Reading a minibinder's interface with a lytic transglycosylase-like protein

The starting design is a 68-residue minibinder whose two helices and connecting loop lie against a soluble lytic murein transglycosylase-like protein from Natronocella acetinitrilica, possibly a single domain of it. All structures and binding outcomes here are computed, and none comes from an assay.

Target: MMAPDFPPDPSGHRPVPAHVQEQCVNYAAAQYQIHPLVLHAIAEVEGGQIGMASRNANGTYDLGVMQINTINLPLIERHFPRVGWRELVWSPCVNIAIGAWFLRRKIDEVGGDFWRGVGNYHSATPRHHNRYKRLVHDTYQRLRAERMARAAN

Starting binder: MKLSKKEKAKIVLNFMENYKKFVKRQFKKKEKGNKPSGFDPSLTQEEAKSIFLEGMEVVLKAIKKGEI

Predicted starting complex, target first:
């Protein structure tokens, strides 16, 4: 059950500073063996911010940078006893690490099929899964191209 | 208790080494006709490594400067 002070005030959220996100993503990528670009792409597609709790139609919330759904809180707490909704909402590196851990699980659940795991990060429902996968893939390809252009300069 | 610069650098270097081993393992799987997990299979082995390693070099420089 969520604490009585949940959700946080919606006017209090703010973007993750770019250098903080870069460091958080690099640590999470190494820890969970996920390429860092897809974590950046998911963060961009989700549009999450520090302090954000986005309400879904089914009454759950998507929390923080990676928009981690509250339906997963019991699973997260079992594996990370010190991580609750407050950490997911307010701590960008914790949020990104838990998102990477969750994505790793989704990829493993489908036998290592990378893009299917990415689609399942958002939804196993075929229509929502395919739309999400396309959005992340397109964002990922743009970020890949931008990183190649920086390296050329 | 705060970590020393040496301890922070060791953690980062261990992450870098583990990631390089992971990428090698996945590309050996790809050579055998299996798909790598954890990254887009269309990446070259060098692409799979380079963006991460560049980012971790920035972290190492910040530790050396005392910024982290």
């Amino acid at each position: 059950m969520m604490a009585p002070d949940f959700p946080p005030d919606p006017s209090g959220h703010r973007p993750v500073p770019a250098h903080v996100q870069e460091q958080c993503v690099n640590y999470a990528a190494a820890q969970y063996q996920i390429h860092p670009l897809v974590l950046h792409a998911i963060a961009e597609v989700e549009g999450g911010q520090i302090g954000m709790a986005s309400r879904n139609a089914n009454g759950t919330y998507d929390l923080g940078v990676m928009q981690i759904n509250t339906i997963n809180l019991p699973l997260i707490e079992r594996h990370f006893p010190r991580v609750g909704w407050r950490e997911l909402v307010w701590s960008p590196c914790v949020n990104i690490a838990i998102g990477a851990w969750f994505l790793r699980r989704k990829i493993d659940e489908v036998g290592g099929d990378f893009w299917r795991g990415v689609g399942n990060y958002h939804s196993a429902t075929p229509r929502h899964h395919n739309r999400y996968k396309r959005l992340v893939h397109d964002t990922y390809q743009r970020l890949r191209a931008e990183r190649m252009a920086r390296a050329a300069n | 208790m705060k970590l020393s610069k040496k301890e922070k650098a060791k953690i980062v270097l261990n992450f870098m080494e583990n990631y390089k081993k992971f990428v090698k393992r996945q590309f050996k799987k790809k050579e055998k006709g299996n798909k790598p997990s954890g990254f887009d299979p269309s990446l070259t082995q060098e692409e799979a490594k380079s963006i991460f390693l560049e980012g971790m070099e920035v972290v190492l420089k910040a530790i050396k400067k005392g910024e982290i």

On the binder's first helix, F15 rests against target Y27 and A30, and F22 against target Q33. In the loop, D40 sits among target F114, W115, Y140 and R144. On the second helix, E47 pairs with target R144, I51 meets target H35, L37 and R147, and F52 and M56 lie near target N26. Replacements are always in the binder, and each mutant is made from the running best, initially this design.

1. If only predicted gains in binding are worth keeping, does F22V+S42Y qualify? F22 leans on target Q33, and loop residue S42 hydrogen-bonds to target R144. It doesn't; predicted binding goes down. The mutant has no reliable placement, so its contacts are unknown. Valine may be too short to reach Q33, and tyrosine too bulky for serine's role.

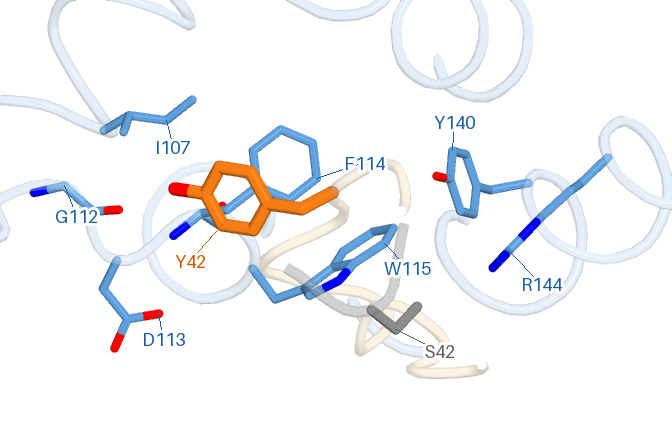
S42Y on the earlier pose near target W115, Y140 and R144, with the old side chain gray, the new one orange and target residues blue. Dashes in these pictures mark polar contacts in a single prediction; the discussion ignores those that don't recur across predictions.

2. Does Y19R+S37A weaken the interaction? Y19, on the first helix, grazes target A29 and I34 through P36, while loop residue S37 hydrogen-bonds to target R104. Yes, the modelled interaction weakens, and its geometry becomes uncertain. Alanine lacks the bonding hydroxyl, and arginine brings charge to a largely uncharged patch; either could matter.

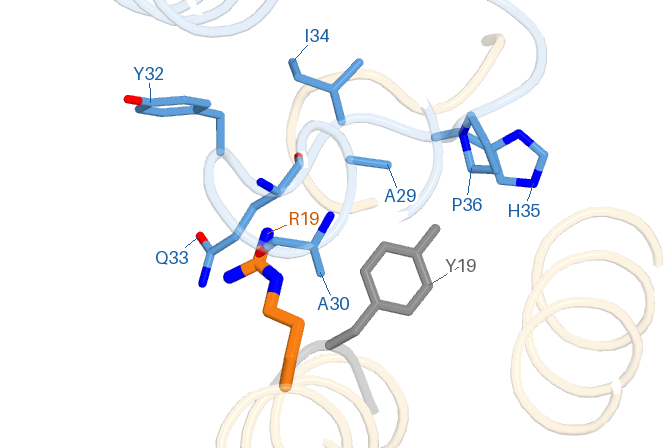
Y19R on the earlier pose, beside target A29, I34, H35 and P36.

3. Does S37T+G38S retain less affinity than the running best? S37 bonds to target R104, and the G38 backbone to that of target H35. Yes, it is predicted to retain less, with no dependable pose. Threonine keeps a hydroxyl, so suspicion leans toward position 38, where any side chain could crowd a close backbone approach.

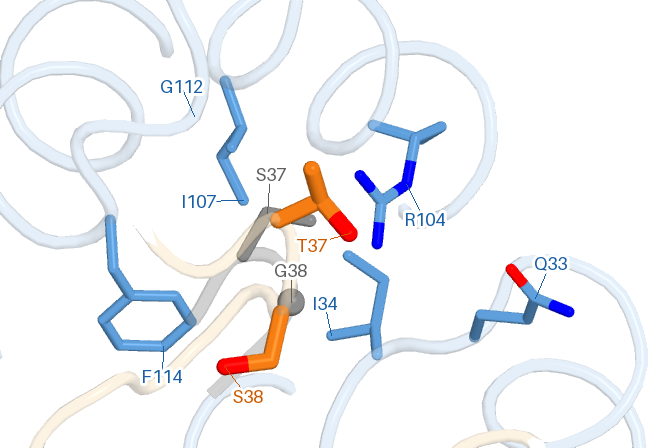
S37T+G38S on the earlier pose, near target Q33, I34, R104 and G112.

4. Does Y19M+A48N earn a place by improving binding? Y19 skims the target around A29 and H35, and A48, on the second helix, brushes target H35. It doesn't; computed binding falls and no clear arrangement emerges. Such light contacts explain little, though a lost ring or a larger polar neighbor for H35 might disturb the fit.

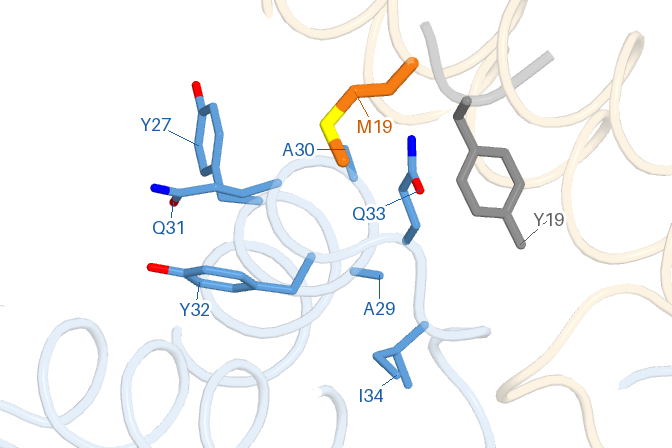
Y19M on the earlier pose, beside target A29, A30 and Q33.

5. Does Y19D+R25K+D40E loosen the complex? Y19 lightly meets the target near A29, and first-helix R25 brushes target Q33. D40 hydrogen-bonds to target W115 and Y140 and forms a salt bridge with target R144. Yes, it is predicted to loosen, leaving the pose unresolved. Glutamate keeps the charge but may overshoot those partners, although the other replacements could also be responsible.

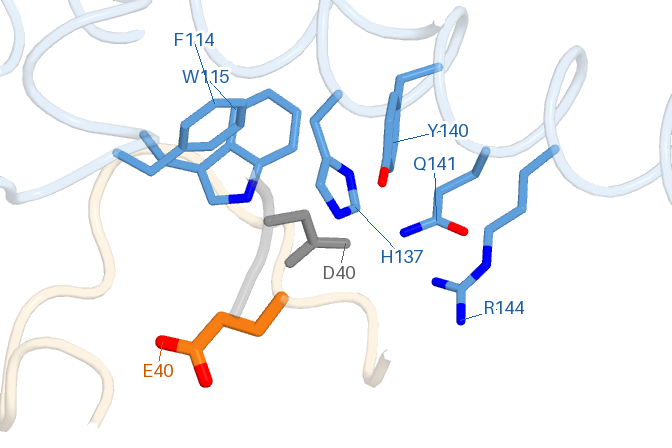
D40E on the earlier pose, among target F114, W115, Y140 and R144.

6. Does G38L+L43Q hold less affinity? G38 makes its backbone bond to target H35, and loop residue L43 lies against target H35 and R144. Yes, expected affinity drops, and the binder finds no convincing position. Leucine may crowd the glycine site, while glutamine makes a greasy contact polar.

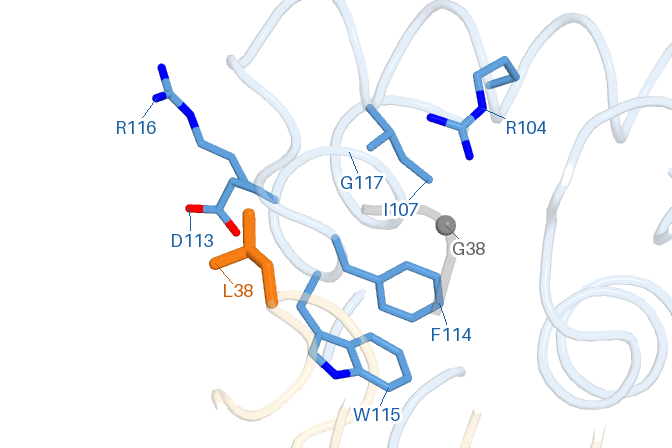
G38L on the earlier pose, near target R104, I107 and F114.

7. Does K5I+I68L qualify as an improvement? K5, early in the first helix, has no lasting target contact, and terminal I68 grazes target Q23. It qualifies; predicted binding goes up, and this becomes the running best. L68 settles against target H19 and Q23, perhaps because leucine branches farther from the backbone. I5 stays off the interface, but an indirect contribution remains possible.

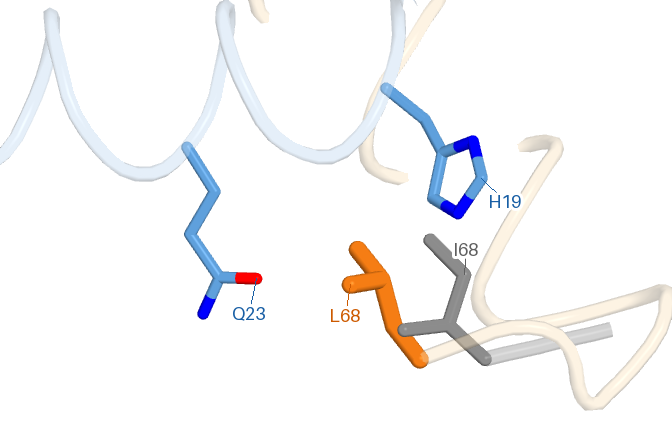
I68L beside target H19 and Q23, with the old binder laid onto the new pose.

8. Does S42T+E54K+M56R weaken the interaction? S42 bonds to target R144 through backbone and side chain. On the second helix, E54 forms salt bridges with target R147 and R150, and M56 touches target N26. Yes, the modelled interaction weakens greatly, with no trustworthy pose. Added positive charge facing these arginines is a plausible cause.

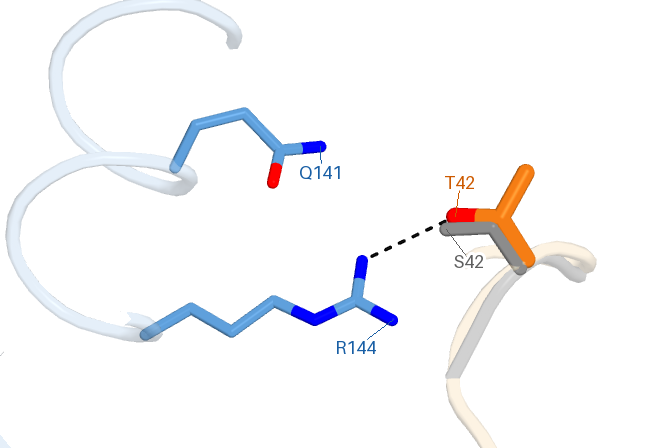
S42T beside target Q141 and R144.

9. Does F15W+E54D retain less affinity? F15 rests on target Y27, and E54 pairs with target R147 and R150. Yes, it is predicted to retain less. W15 still meets Y27, but D54 has no steady partner. Aspartate is probably too short to reach the arginines, suggesting that length matters alongside charge.

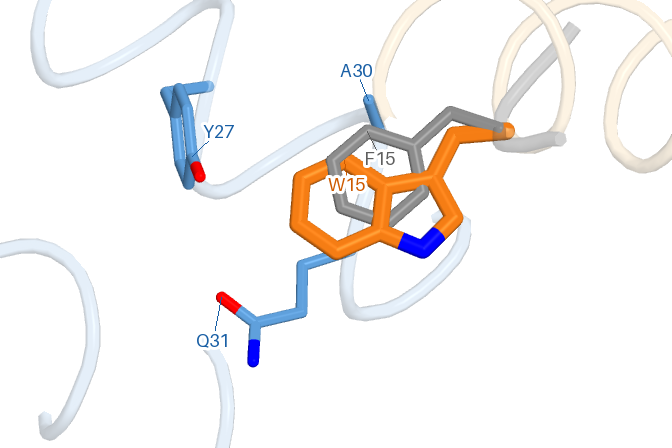
F15W beside target Y27, A30 and Q31, with the old binder laid onto the new pose.

10. Does V12A+S50D make the cut? First-helix V12 has no regular target contact, and second-helix S50 lies against target M148. It does; predicted binding rises sharply, giving a new running best. A12 grazes target Y27, and D50 grazes target R147. Binder F15, Y19 and I51 gain contacts with target Q31, Q33 and P36 respectively, while binder M56 leaves target N26 and binder V59 leaves target Q23. A smaller residue may let the first helix settle, and an acid may suit the nearby arginines, but their shares cannot be separated.

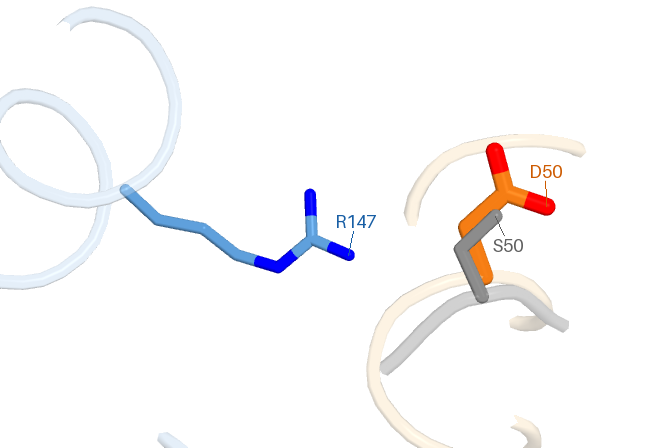
S50D beside target R147, with the old binder laid onto the new pose.

11. Does G38L+E47Q weaken the interaction? The G38 backbone now bonds to target G112, and E47 forms a salt bridge with target R144. Yes, the computed interaction is far weaker and its pose uncertain. Glutamine gives up the charge, and leucine again may obstruct the loop's approach.

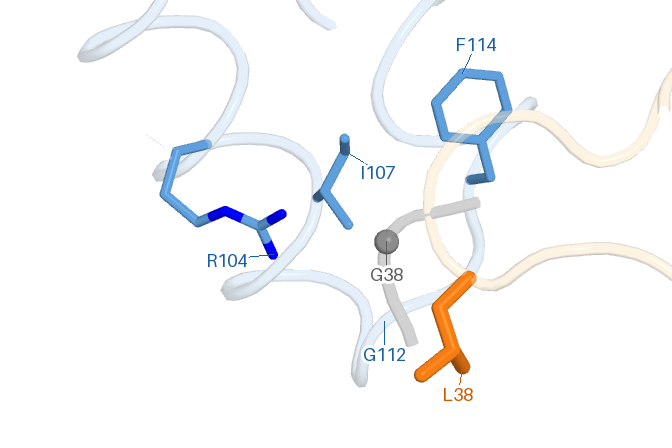
G38L on the earlier pose, near target R104, I107, G112 and F114.

12. Does Y19F+E31K+P36E keep less affinity? Y19 now presses on target A29 and Q33, first-helix E31 has no steady target contact, and loop residue P36 skims target G111 through D113. Yes, much less is predicted, with no settled placement. Phenylalanine keeps the ring, so the cause may be the lost hydroxyl, the charge reversal, or a looser loop carrying an acid near target D113.

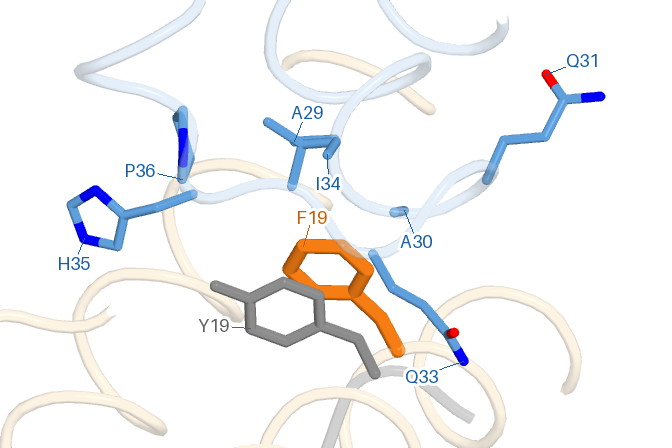
Y19F on the earlier pose, beside target A29, Q33 and H35.

13. Is Y19K+F52Y worth keeping for its binding? Y19 contacts target A29 and Q33, and F52 contacts target A30. It isn't; predicted binding falls steeply, and the pose is unreliable. Both replacements bring polar groups toward small target alanines, which probably prefer nonpolar cover.

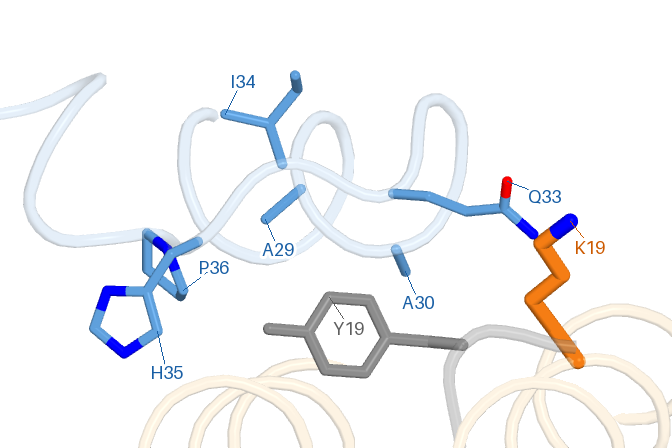
Y19K on the earlier pose, beside target A29, A30 and Q33.

14. Does F15K+D40I+I51Y weaken the interaction? F15 covers target Y27, A30 and Q31, D40 bonds to target W115, Y140 and R144, and I51 nestles against target H35, P36, L37 and R147. Yes, the modelled interaction weakens severely, without a credible pose. Isoleucine cannot make aspartate's bonds, lysine removes a ring, and tyrosine may overfill its site; any could suffice.

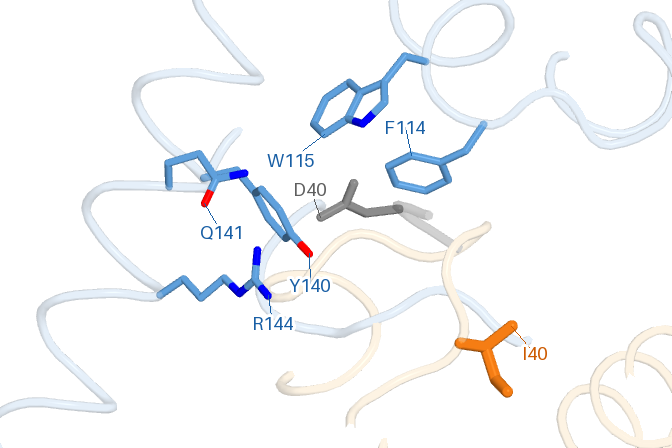
D40I on the earlier pose, among target F114, W115, Y140 and R144.

15. Does I11L+G38M+L43Q retain less affinity? First-helix I11 brushes target Y27, G38 bonds to target G112, and L43 touches target H35 and R144. Yes, expected affinity is far lower, and the binder cannot be placed with confidence. Methionine may crowd position 38 as serine and leucine might, though L43Q also recurs from an earlier loss.

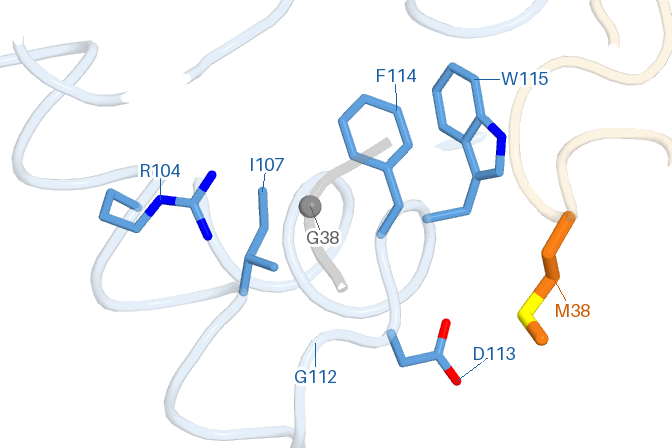
G38M on the earlier pose, near target R104, I107, G112 and F114.

16. Does F22K+E47K qualify as a gain? F22 leans on target Q33, and E47 pairs with target R144. It doesn't; predicted binding drops heavily, leaving no clear pose. Lysine at 47 likely turns attraction into repulsion, while the other lysine removes an aromatic contact.

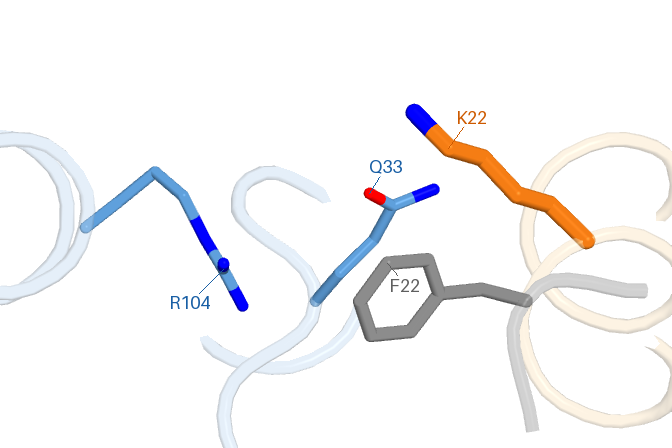
F22K on the earlier pose, near target Q33 and R104.

17. Does M16F+S37T+E57K weaken the interaction? First-helix M16 and second-helix E57 have no steady target contact, and S37 now only grazes target R104 and G112. No, the modelled interaction tightens, and this becomes the running best. F16 reaches target A30, as does binder Y19, while binder F52 and M56 leave it. T37 brushes target G112, and K57 remains without a partner. Aromatic cover of A30 may explain the gain, though it is not isolated. S37T, part of a loss in mutant 3, appears tolerable here.

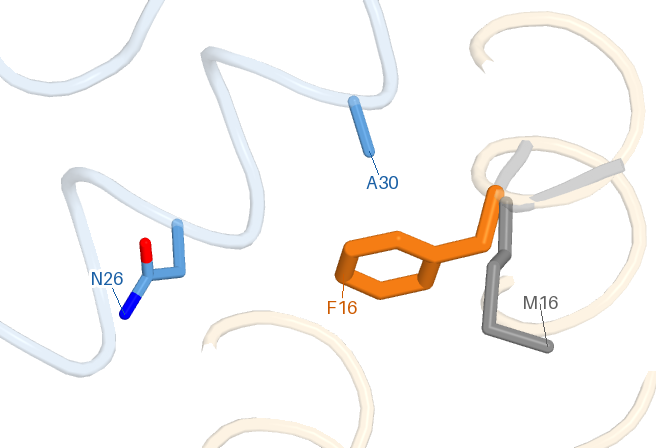
M16F beside target N26 and A30.

18. Does Y19A+P36K retain less affinity? Y19 lies across target A30 and Q33, and binder P36 rests on target G112. Yes, it is predicted to retain far less. Neither new residue keeps a steady contact, and the binder shifts. Its F15 loses target Y27 and Q31, and its F16 loses target A30, while its N18 moves onto target A30 and Q33 and its K21 onto target Q33. The ring and the proline may both help hold the first helix in register.

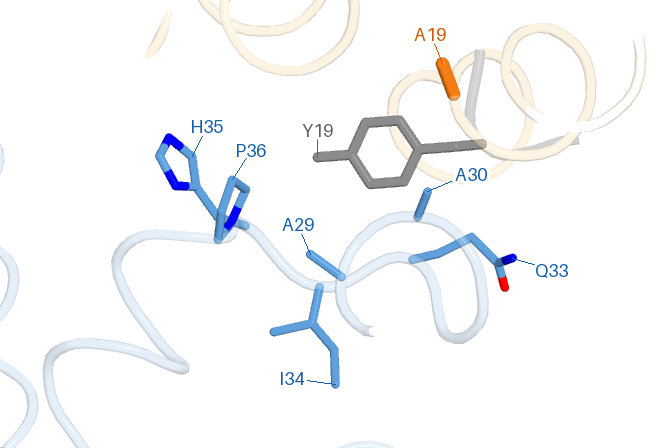
Y19A beside target A29, A30, Q33 and H35.

The overall best is mutant 17, which carries K5I+V12A+M16F+S37T+S50D+E57K+I68L. It has a confidently modelled interface and is predicted to bind far better than the start.

Final binder: MKLSIKEKAKIALNFFENYKKFVKRQFKKKEKGNKPTGFDPSLTQEEAKDIFLEGMKVVLKAIKKGEL

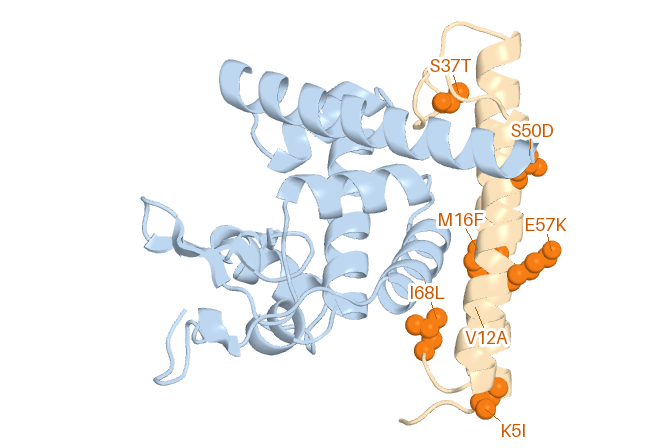
The final complex, with the target pale blue, the binder pale orange and side chains that differ from the start as orange spheres.

Since every mutant combines replacements, what the predictions favor at any single position is an inference. They favor aromatic side chains at binder 15, 16, 19 and 22, covering target Y27, A30, Q31 and Q33, with tyrosine kept at 19 and a small residue at 12. In the binder's loop, they favor proline at 36 and glycine at 38 against target G112, aspartate at 40 for target W115, Y140 and R144, and serine at 42 for R144.

Target R144 and R147 appear to want acids with enough reach, namely glutamates at binder 47 and 54, perhaps helped by aspartate at 50. Nonpolar binder F39, L43 and I51 suit the area around target H35, and leucine at 68 suits target Q23. The predictions argue against positive charge facing those arginines, a side chain at 38, changing the length of the acids at 40 and 54, and trading the first helix's rings for small or charged residues.